Nanobody mutations against a bacterial DUF559 domain-containing protein

The target is a bacterial DUF559 domain-containing protein: MDIGRARTLRKHLTEAEQRLWQELKRRQLAGMKFRRQQLIGPFIVDFVCFERRVIVEVDGGQYAEQSQYDADRTRWLEAQGYRVLRFWNNEVLAQTDAVAQAILECVDRRV

The starting nanobody, numbered sequentially along its chain: EVQLVESGGGVVQPGGSLRLSCVASRIIFSRSQMAWYRQTPGNQRDWLATITPGGITIYADSVKGRFTVSRDNAKNTVYLQMNSLRPEDTALYYCRDKSTDYWGQGTLVTVSS

This is the structural model for those sequences.
């Protein structure tokens, strides 16, 4: 674990996060503005569209034991009115278009 | 309390097919990202497939083309159609709610001649 924020510099995006950002940046997805690494309450989220209250998280949950922290975080963020989509690193890297379509559907949904 | 109940496992010959079901209760199923995993003794649970609330599907390379995930929101059920089964597909199969980290108890699939 890095000692304090000086090492982190603003945590470097993983390869998966960088790949997904190429789909989200510059209002490419339904004209919605996504922001990276935003603080919401006590959590820094990977991507958020504030206008639609959609958060997108990319992590290594393809292995079961890595997901336990995320359940509490997700519950809290949903209680704040956000919808949280979670994708595994390998989902994003292998099927970026499908991931982007799922996000598009979520931000564009007709509720 | 969230409950996920898998079913449809059994014994099948190589090349055969099975359809697994997972019925969810006490969650907002229409908003849930659901996933299938499998586990052999002594190994971690491996992710196989994900289906999003809107029905977008994503597969691990090991099962792409052979397995199909689908959902029926009216029945709070997610399915895994497994075709062209191989002996290495023998495992305990689990469904999972990605949003809340709940797991089912698993259903056993055995592929053997």
């Amino acid at each position: 674990m890095d000692i304090g924020r000086a090492r982190t510099l603003r945590k470097h995006l993983t390869e998966a996060e960088q790949r997904l950002w190429q789909e989200l940046k510059r209002r490419q997805l339904a004209g919605m503005k996504f922001r990276r690494q935003q603080l919401i309450g006590p959590f820094i989220v990977d991507f958020v569209c504030f206008e639609r209250r959609v958060i997108v998280e990319v992590d290594g949950g393809q292995y079961a034991e890595q997901s336990q922290y995320d359940a509490d975080r997700t519950r809290w963020l949903e209680a704040q009115g956000y919808r949280v989509l979670r994708f595994w690193n390998n989902e994003v890297l292998a099927q970026t278009d499908a991931v982007a379509q799922a996000i598009l559907e979520c931000v564009d949904r007709r509720v | 309390e969230v409950q996920l109940v898998e079913s449809g496992g059994g014994v099948v010959q190589p090349g055969g097919s099975l359809r697994l079901s997972c019925v969810a209760s006490r969650i907002i199923f229409s908003r849930s990202q659901m996933a299938w995993y499998r586990q052999t003794p002594g190994n971690q649970r491996d992710w196989l497939a994900t289906i999003t609330p809107g029905g977008i599907t994503i597969y691990a390379d090991s099962v792409k083309g052979r397995f199909t995930v689908s959902r029926d929101n009216a029945k709070n059920t997610v399915y895994l159609q497994m075709n062209s089964l191989r002996p290495e597909d023998t495992a305990l199969y689990y469904c999972r709610d990605k949003s809340t980290d709940y797991w089912g108890q698993g259903t056993l699939v055995t592929v053997s001649s």

All structures and binding effects described here are computed, and none has been measured.

Candidate 1. What does T50Y+K98V, in CDR2 and CDR3, do to the starting nanobody? Prediction: computed binding goes down sharply. In the starting design, binder T50 hydrogen-bonds to target E91, while binder K98 forms a salt bridge with E91, rests against W88 and hydrogen-bonds with R86. Valine has no charge to offer, and tyrosine may be too large for the threonine's place. The model cannot dock this candidate reliably, so these reasons are inferences. The starting design is the current lead.

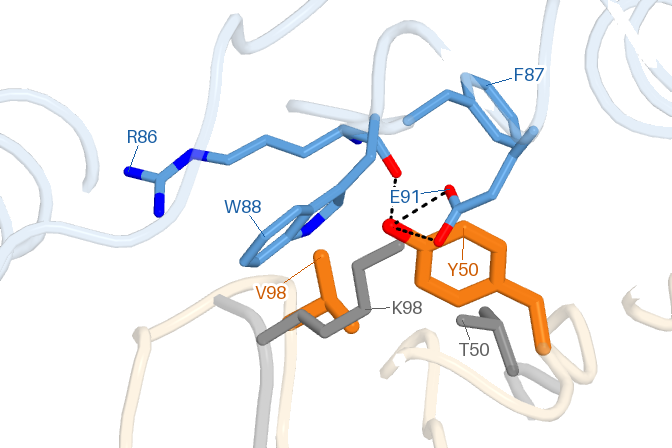
K98V and T50Y near target R86, W88 and E91, with old side chains gray, new ones orange and target residues blue. Only one of the repeated predictions is pictured each time, with dashes for its possible hydrogen bonds; a bond that most other predictions lack is treated as absent in the text.

Candidate 2. How does T57N+K98L fare? Prediction: it is expected to be a much weaker binder, with no dependable bound structure. Binder T57, in CDR2, only grazes target Q95 and A98, so the likelier cost is at position 98. Leucine can mimic the greasy stem of lysine, but lacks the charged tip that pairs with target E91.

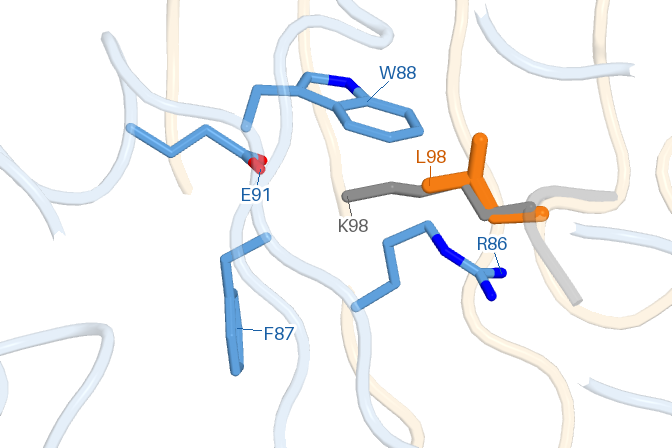
K98L, overlaid on the earlier design's pose, beside target R86, W88 and E91.

Candidate 3. What about I58Y+S99R, in CDR2 and CDR3? Prediction: the candidate ranks far worse, and its placement is uncertain. In the current lead, binder I58 lies against target F87, E91 and Q95, and binder S99 brushes T74, E78, V84 and R86. Tyrosine may bury a hydroxyl without a partner, and arginine could crowd or repel target R86. Either might be responsible.

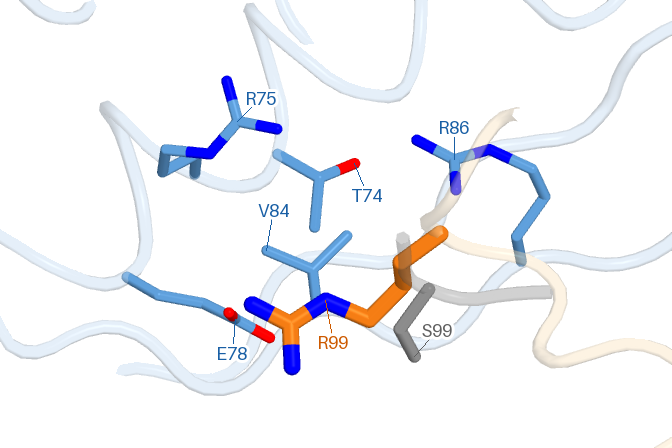
S99R, overlaid on the earlier design's pose, among target T74, E78, V84 and R86.

Candidate 4. What follows from K98R+S99T, both in CDR3? Prediction: computed binding falls steeply, and no convincing complex emerges. Arginine keeps the positive charge, but its broad, flat tip may not fit where the binder's lysine meets target E91 and the R86 backbone. Threonine also adds a branch at position 99, so the cause is unresolved.

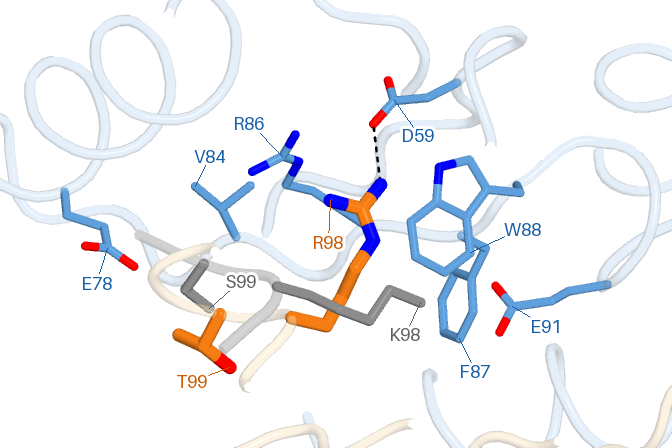
K98R and S99T with target D59, V84, R86, W88 and E91.

Candidate 5. How does Q33W+T100W, in CDR1 and CDR3, compare? Prediction: the pair is predicted to be very harmful. Binder Q33 lies along the target strand at L85 and R86 and hydrogen-bonds to the R86 backbone, whereas binder T100 has no stable partner. A rigid tryptophan at 33 probably cannot reproduce that fit, though there is no trustworthy structure to confirm it.

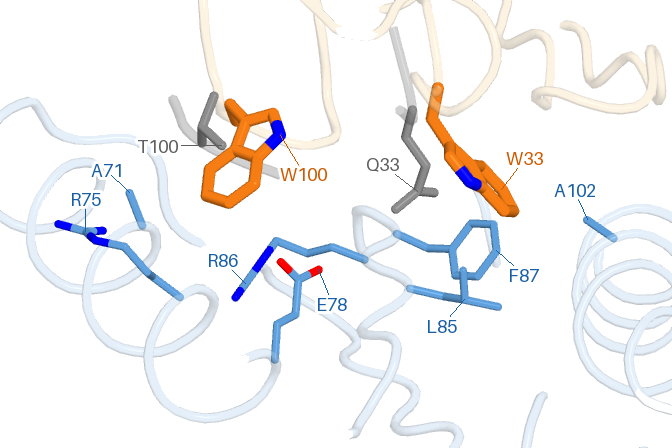
Q33W and T100W near target R75, E78, L85 and R86.

Candidate 6. What is the effect of I58N+S99A? Prediction: modelled binding is much weaker, and the binder finds no settled position. Asparagine puts a polar amide where the binder's isoleucine covers target F87, plausibly giving up hydrophobic contact. Alanine only removes a hydroxyl from the lightly engaged binder S99, which seems the smaller disturbance.

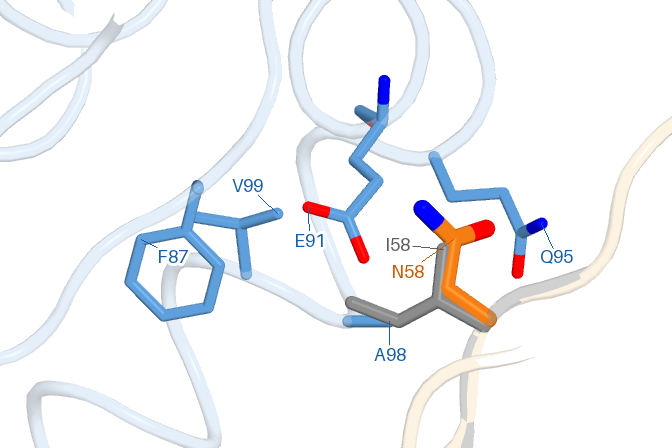
I58N, overlaid on the earlier design's pose, beside target F87, E91 and Q95.

Candidate 7. Where does I58F+R96S, in CDR2 and CDR3, leave the design? Prediction: computed binding goes up greatly. Binder F58 keeps contact with target E91 and Q95 and trades F87 for A98 and V99, a nonpolar helix surface suited to an aromatic ring. The binder's T57 backbone gains a hydrogen bond to Q95. Binder S96 abandons the arginine's hydrogen bond to target S67 and its contact with W88, while binder Y37 loses its bond to the G61 backbone and Q33 stops packing against R86. The ring is an appealing explanation, but removing arginine could also relieve crowding. Both mutations enter the current lead.

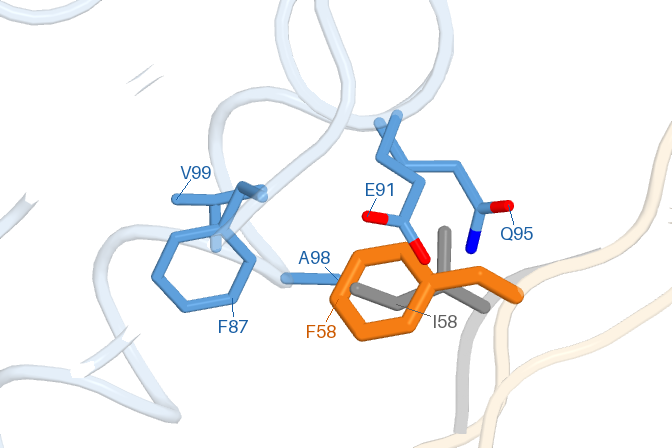
I58F against target F87, E91, Q95, A98 and V99.

Candidate 8. What happens when the current lead takes F58I+K98L? Prediction: it ranks far worse, with no reliable docking. Restoring isoleucine presumably shortens the binder's reach toward target A98 and V99, and leucine again removes the salt bridge to E91. The two costs cannot be separated.

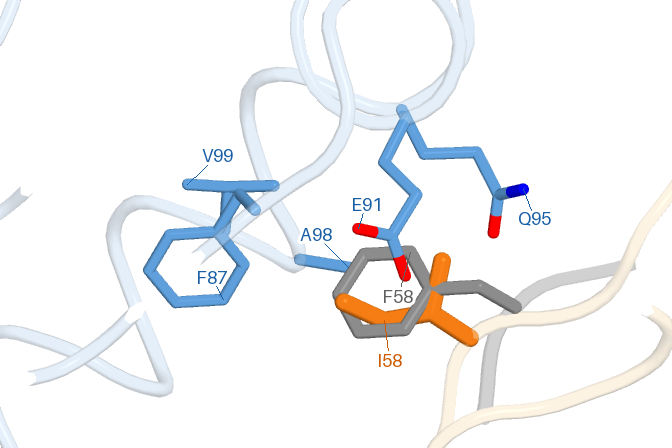
F58I beside target F87, Q95, A98 and V99.

Candidate 9. How does G54S+S99V, in CDR2 and CDR3, turn out? Prediction: it is expected to be a stronger binder. Where glycine only skimmed target E105, the hydroxyl of binder S54 now hydrogen-bonds to it. Binder V99 replaces the serine's faint contacts with packing along target V84, L85 and R86, and its backbone bonds to Y69. The bond from binder Y37 to target G61 also returns. A donor facing an acid and a compact hydrophobe facing a strand are both plausible contributors, and both mutations join the current lead.

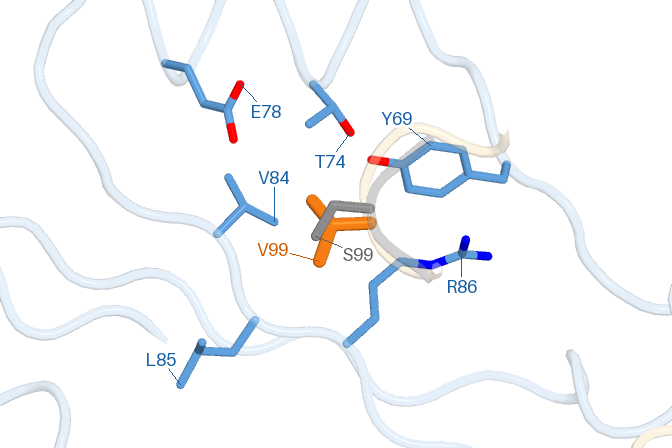
S99V with target Y69, V84, L85 and R86.

Candidate 10. What does K98R+V99I do? Prediction: computed binding drops a long way. Binder R98 forms a salt bridge with target D59 instead of E91, loses the lysine's hydrogen bonds with R86 and brings its positive charge close to that arginine. Binder I99 packs against T74 and R86 but gives up V84, L85 and the Y69 bond. Binder R31 also lets go of target R83. The two larger side chains seem to shift CDR3 away from its fit along the strand.

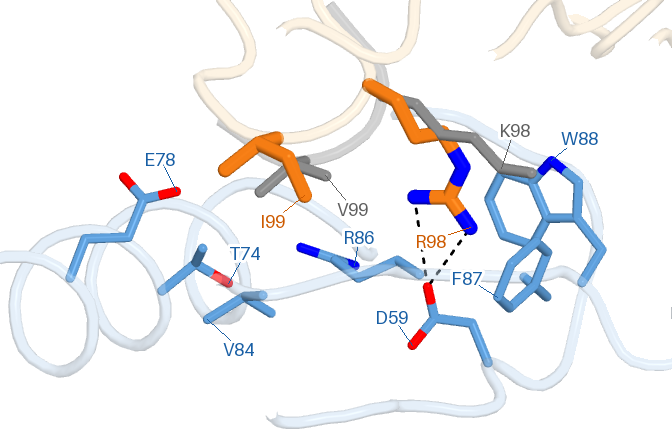
K98R and V99I among target D59, T74, V84, R86 and W88.

Candidate 11. And F58I+K98R? Prediction: this candidate also ranks far worse. Binder I58 returns to target F87 and no longer packs against A98 and V99. Binder R98 again turns to D59, near the like charge of R86, and binder R31 loses its hold on R83. A new backbone bond from binder Y59 to target Q95 apparently does not make up for these changes.

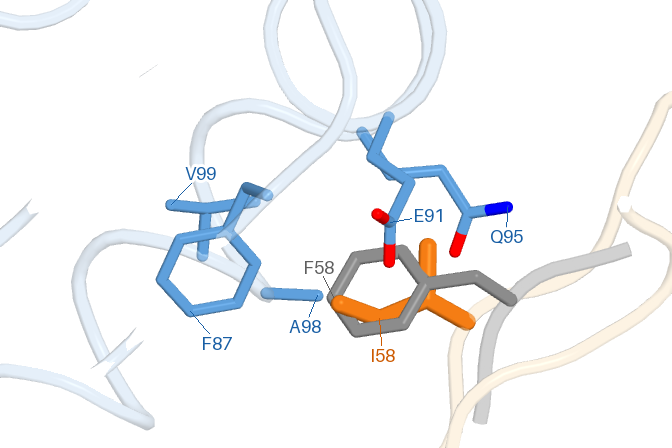
F58I with target F87, E91, Q95, A98 and V99.

Candidate 12. How does I56T+Y102I, in CDR2 and CDR3, compare with the current lead? Prediction: modelled binding is far weaker. Binder I56 packs against Q101 and A102 on the target helix, which the smaller, more polar threonine hardly reaches. Binder Y102 only grazes target R75, and isoleucine there has no lasting contact. Backbone bonds from binder R31 to target R83 and binder R45 to target A64 vanish too. Lost helix packing is a likely cause, though position 102 may matter for the loop's shape.

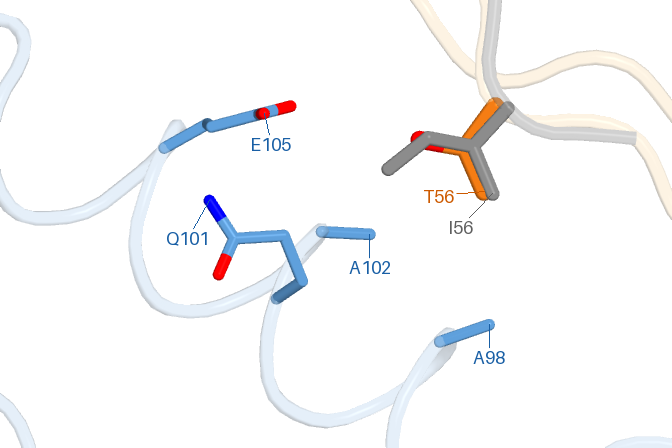
I56T facing target A98, Q101, A102 and E105.

Candidate 13. What comes of R31K+V99H, in CDR1 and CDR3? Prediction: computed binding goes down. Despite their like charges, binder R31 lies against target R83 and bonds to it through its own backbone, while lysine retains only a slight touch. Binder H99 keeps the Y69 bond and adds one to the target's V84 backbone, but loses the valine's packing. Close fit may be worth more here than an added polar bond.

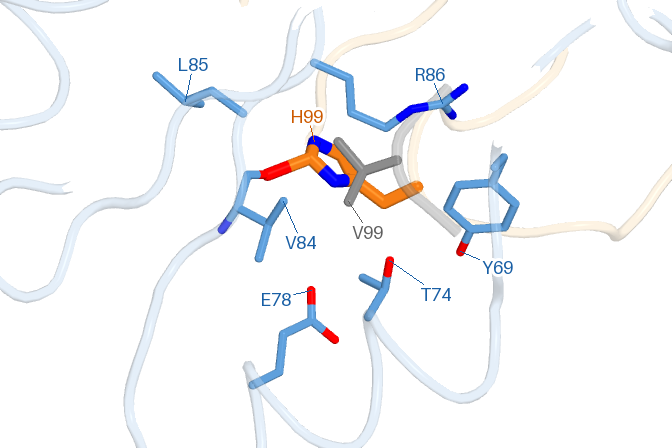
V99H near target Y69, V84, L85 and R86.

Candidate 14. What is the result of K98R+T100K? Prediction: the pair is predicted to be roughly harmless, and the current lead stays. Binder R98 once more swaps target E91 for D59 and sits near R86. Binder K100, however, forms a salt bridge with target E78 and a backbone bond to Y69, which threonine only brushed. Framework R45 also pairs with target E65. These gains may offset a cost at position 98, but T100K is not tested alone.

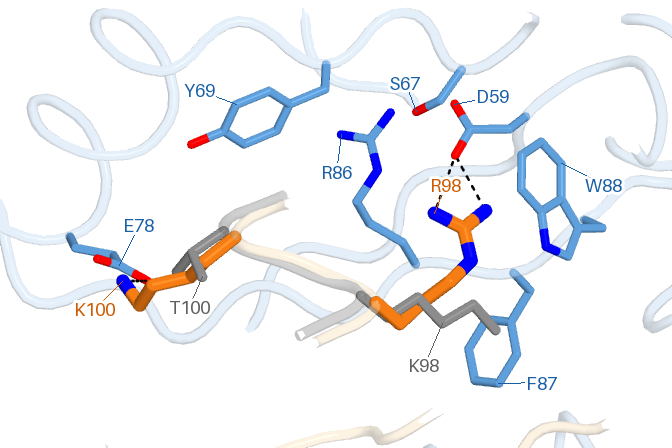
K98R and T100K with target D59, Y69, E78 and R86.

Candidate 15. How does R31P+T100I fare? Prediction: it is expected to be a weaker binder. Proline has neither a backbone NH nor a long side chain, and at binder position 31 it loses both the bond and the packing with target R83. Binder I100 only skims target A71, R75 and E78, a largely charged patch that offers a hydrophobe little. Small gains elsewhere, such as binder F58 meeting target F87, evidently fall short.

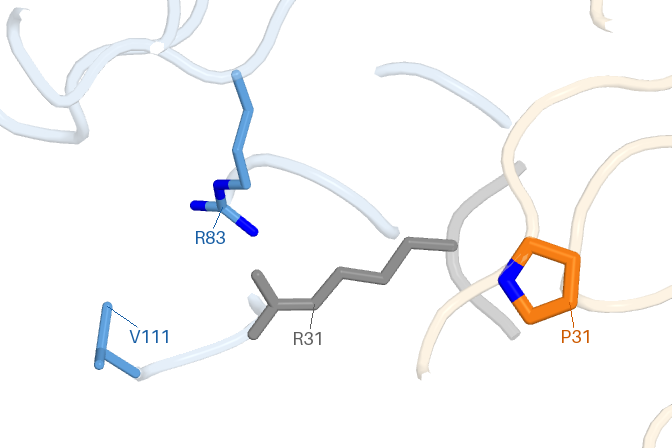
R31P near target R83 and V111.

Candidate 16. What does S54Y+F58S, both in CDR2, bring? Prediction: the mutations are predicted to be severely harmful, leaving no credible bound structure. Serine at binder position 58 is probably too small and polar to cover target A98 and V99. Tyrosine at 54 moves the hydroxyl far from where serine bonds to target E105.

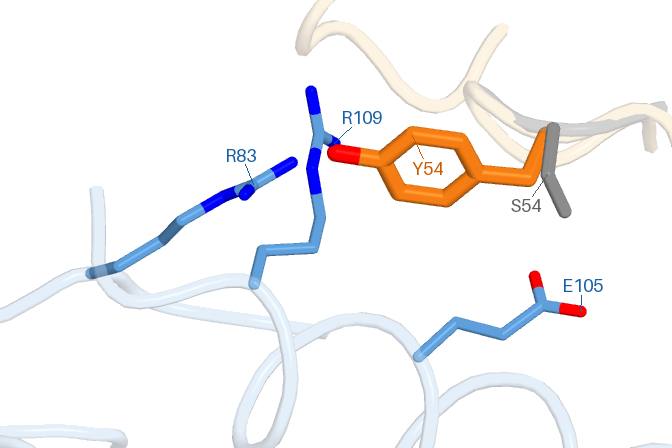
S54Y, overlaid on the earlier design's pose, beside target R83, E105 and R109.

Candidate 17. What about S54Y+V99E? Prediction: computed binding goes down heavily. Binder Y54 rests against target E105 and R109 but lacks the serine's hydrogen bond. Binder E99 forms no salt bridge with target R86, and loses both the Y69 bond and firm packing on the strand. An acid probably sits poorly near hydrophobic V84 and acidic E78, although either mutation could drive the decline.

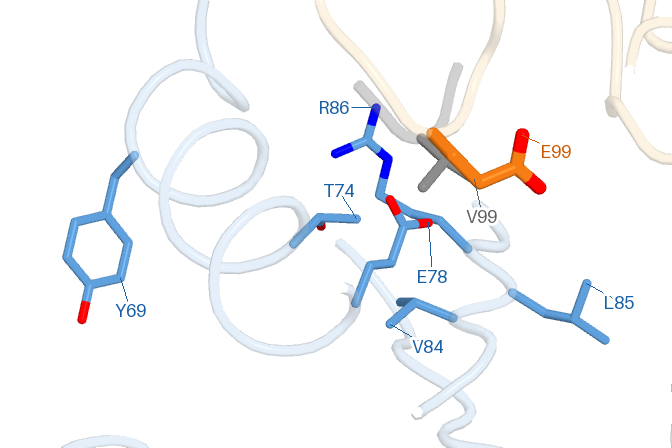
V99E among target Y69, E78, V84, L85 and R86.

Candidate 18. How does P53I+K98Y, in CDR2 and CDR3, compare? Prediction: it ranks far worse and cannot be placed with confidence. Binder P53 has only marginal contact with target R83, but its rigidity may shape CDR2. Tyrosine at 98 could in principle stack on target W88, yet it cannot replace the salt bridge to E91.

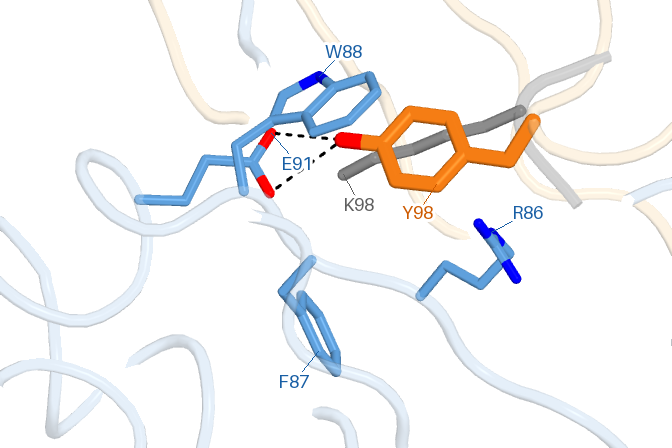
K98Y beside target R86, F87, W88 and E91.

The best design overall is candidate 9, which carries G54S+I58F+R96S+S99V. It has a confidently modelled interface, and its predicted binding is far stronger than that of the starting nanobody.

Its sequence is: EVQLVESGGGVVQPGGSLRLSCVASRIIFSRSQMAWYRQTPGNQRDWLATITPSGITFYADSVKGRFTVSRDNAKNTVYLQMNSLRPEDTALYYCSDKVTDYWGQGTLVTVSS

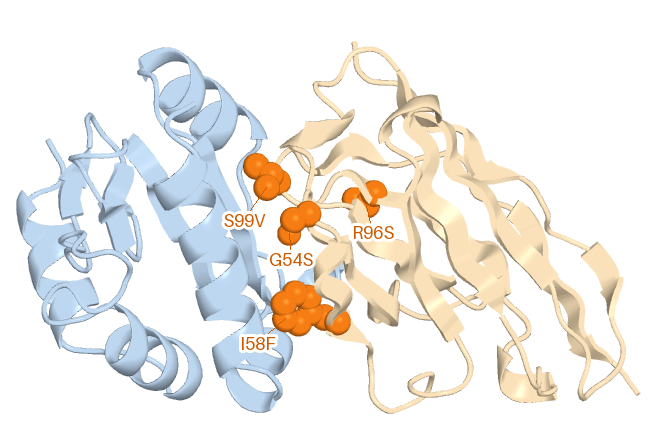
The whole final complex, with the target pale blue, the binder pale orange and side chains that differ from the start shown as orange spheres.

The predictions favor a binder that holds both the target's R83 to W88 strand and the helix running through A98 to E105. Along the strand, they favor R31 against target R83, Q33 bonded to the R86 backbone, a compact valine at 99, and lysine at 98, which links R86 and W88 with E91. On the helix, they favor a small hydrogen-bond donor at 54 for target E105, a hydrophobe at 56 for Q101 and A102, and phenylalanine at 58 for A98 and V99, carried together with serine at 96. Binder T50 supplies another bond to target E91, while framework Y37, Q44, R45 and W47 cover the target's G61 to E65 stretch, with W47 also reaching W88. Lysine at 100 is a possible partner for target E78.

The predictions argue against uncharged residues at binder position 98, small polar ones at 56 or 58, bulky ones at 33, 50 or 54, larger or charged ones at 99, and replacing R31. Arginine at 98 at best breaks even, alongside T100K. Because every candidate carries two mutations, these preferences at single positions remain inferences.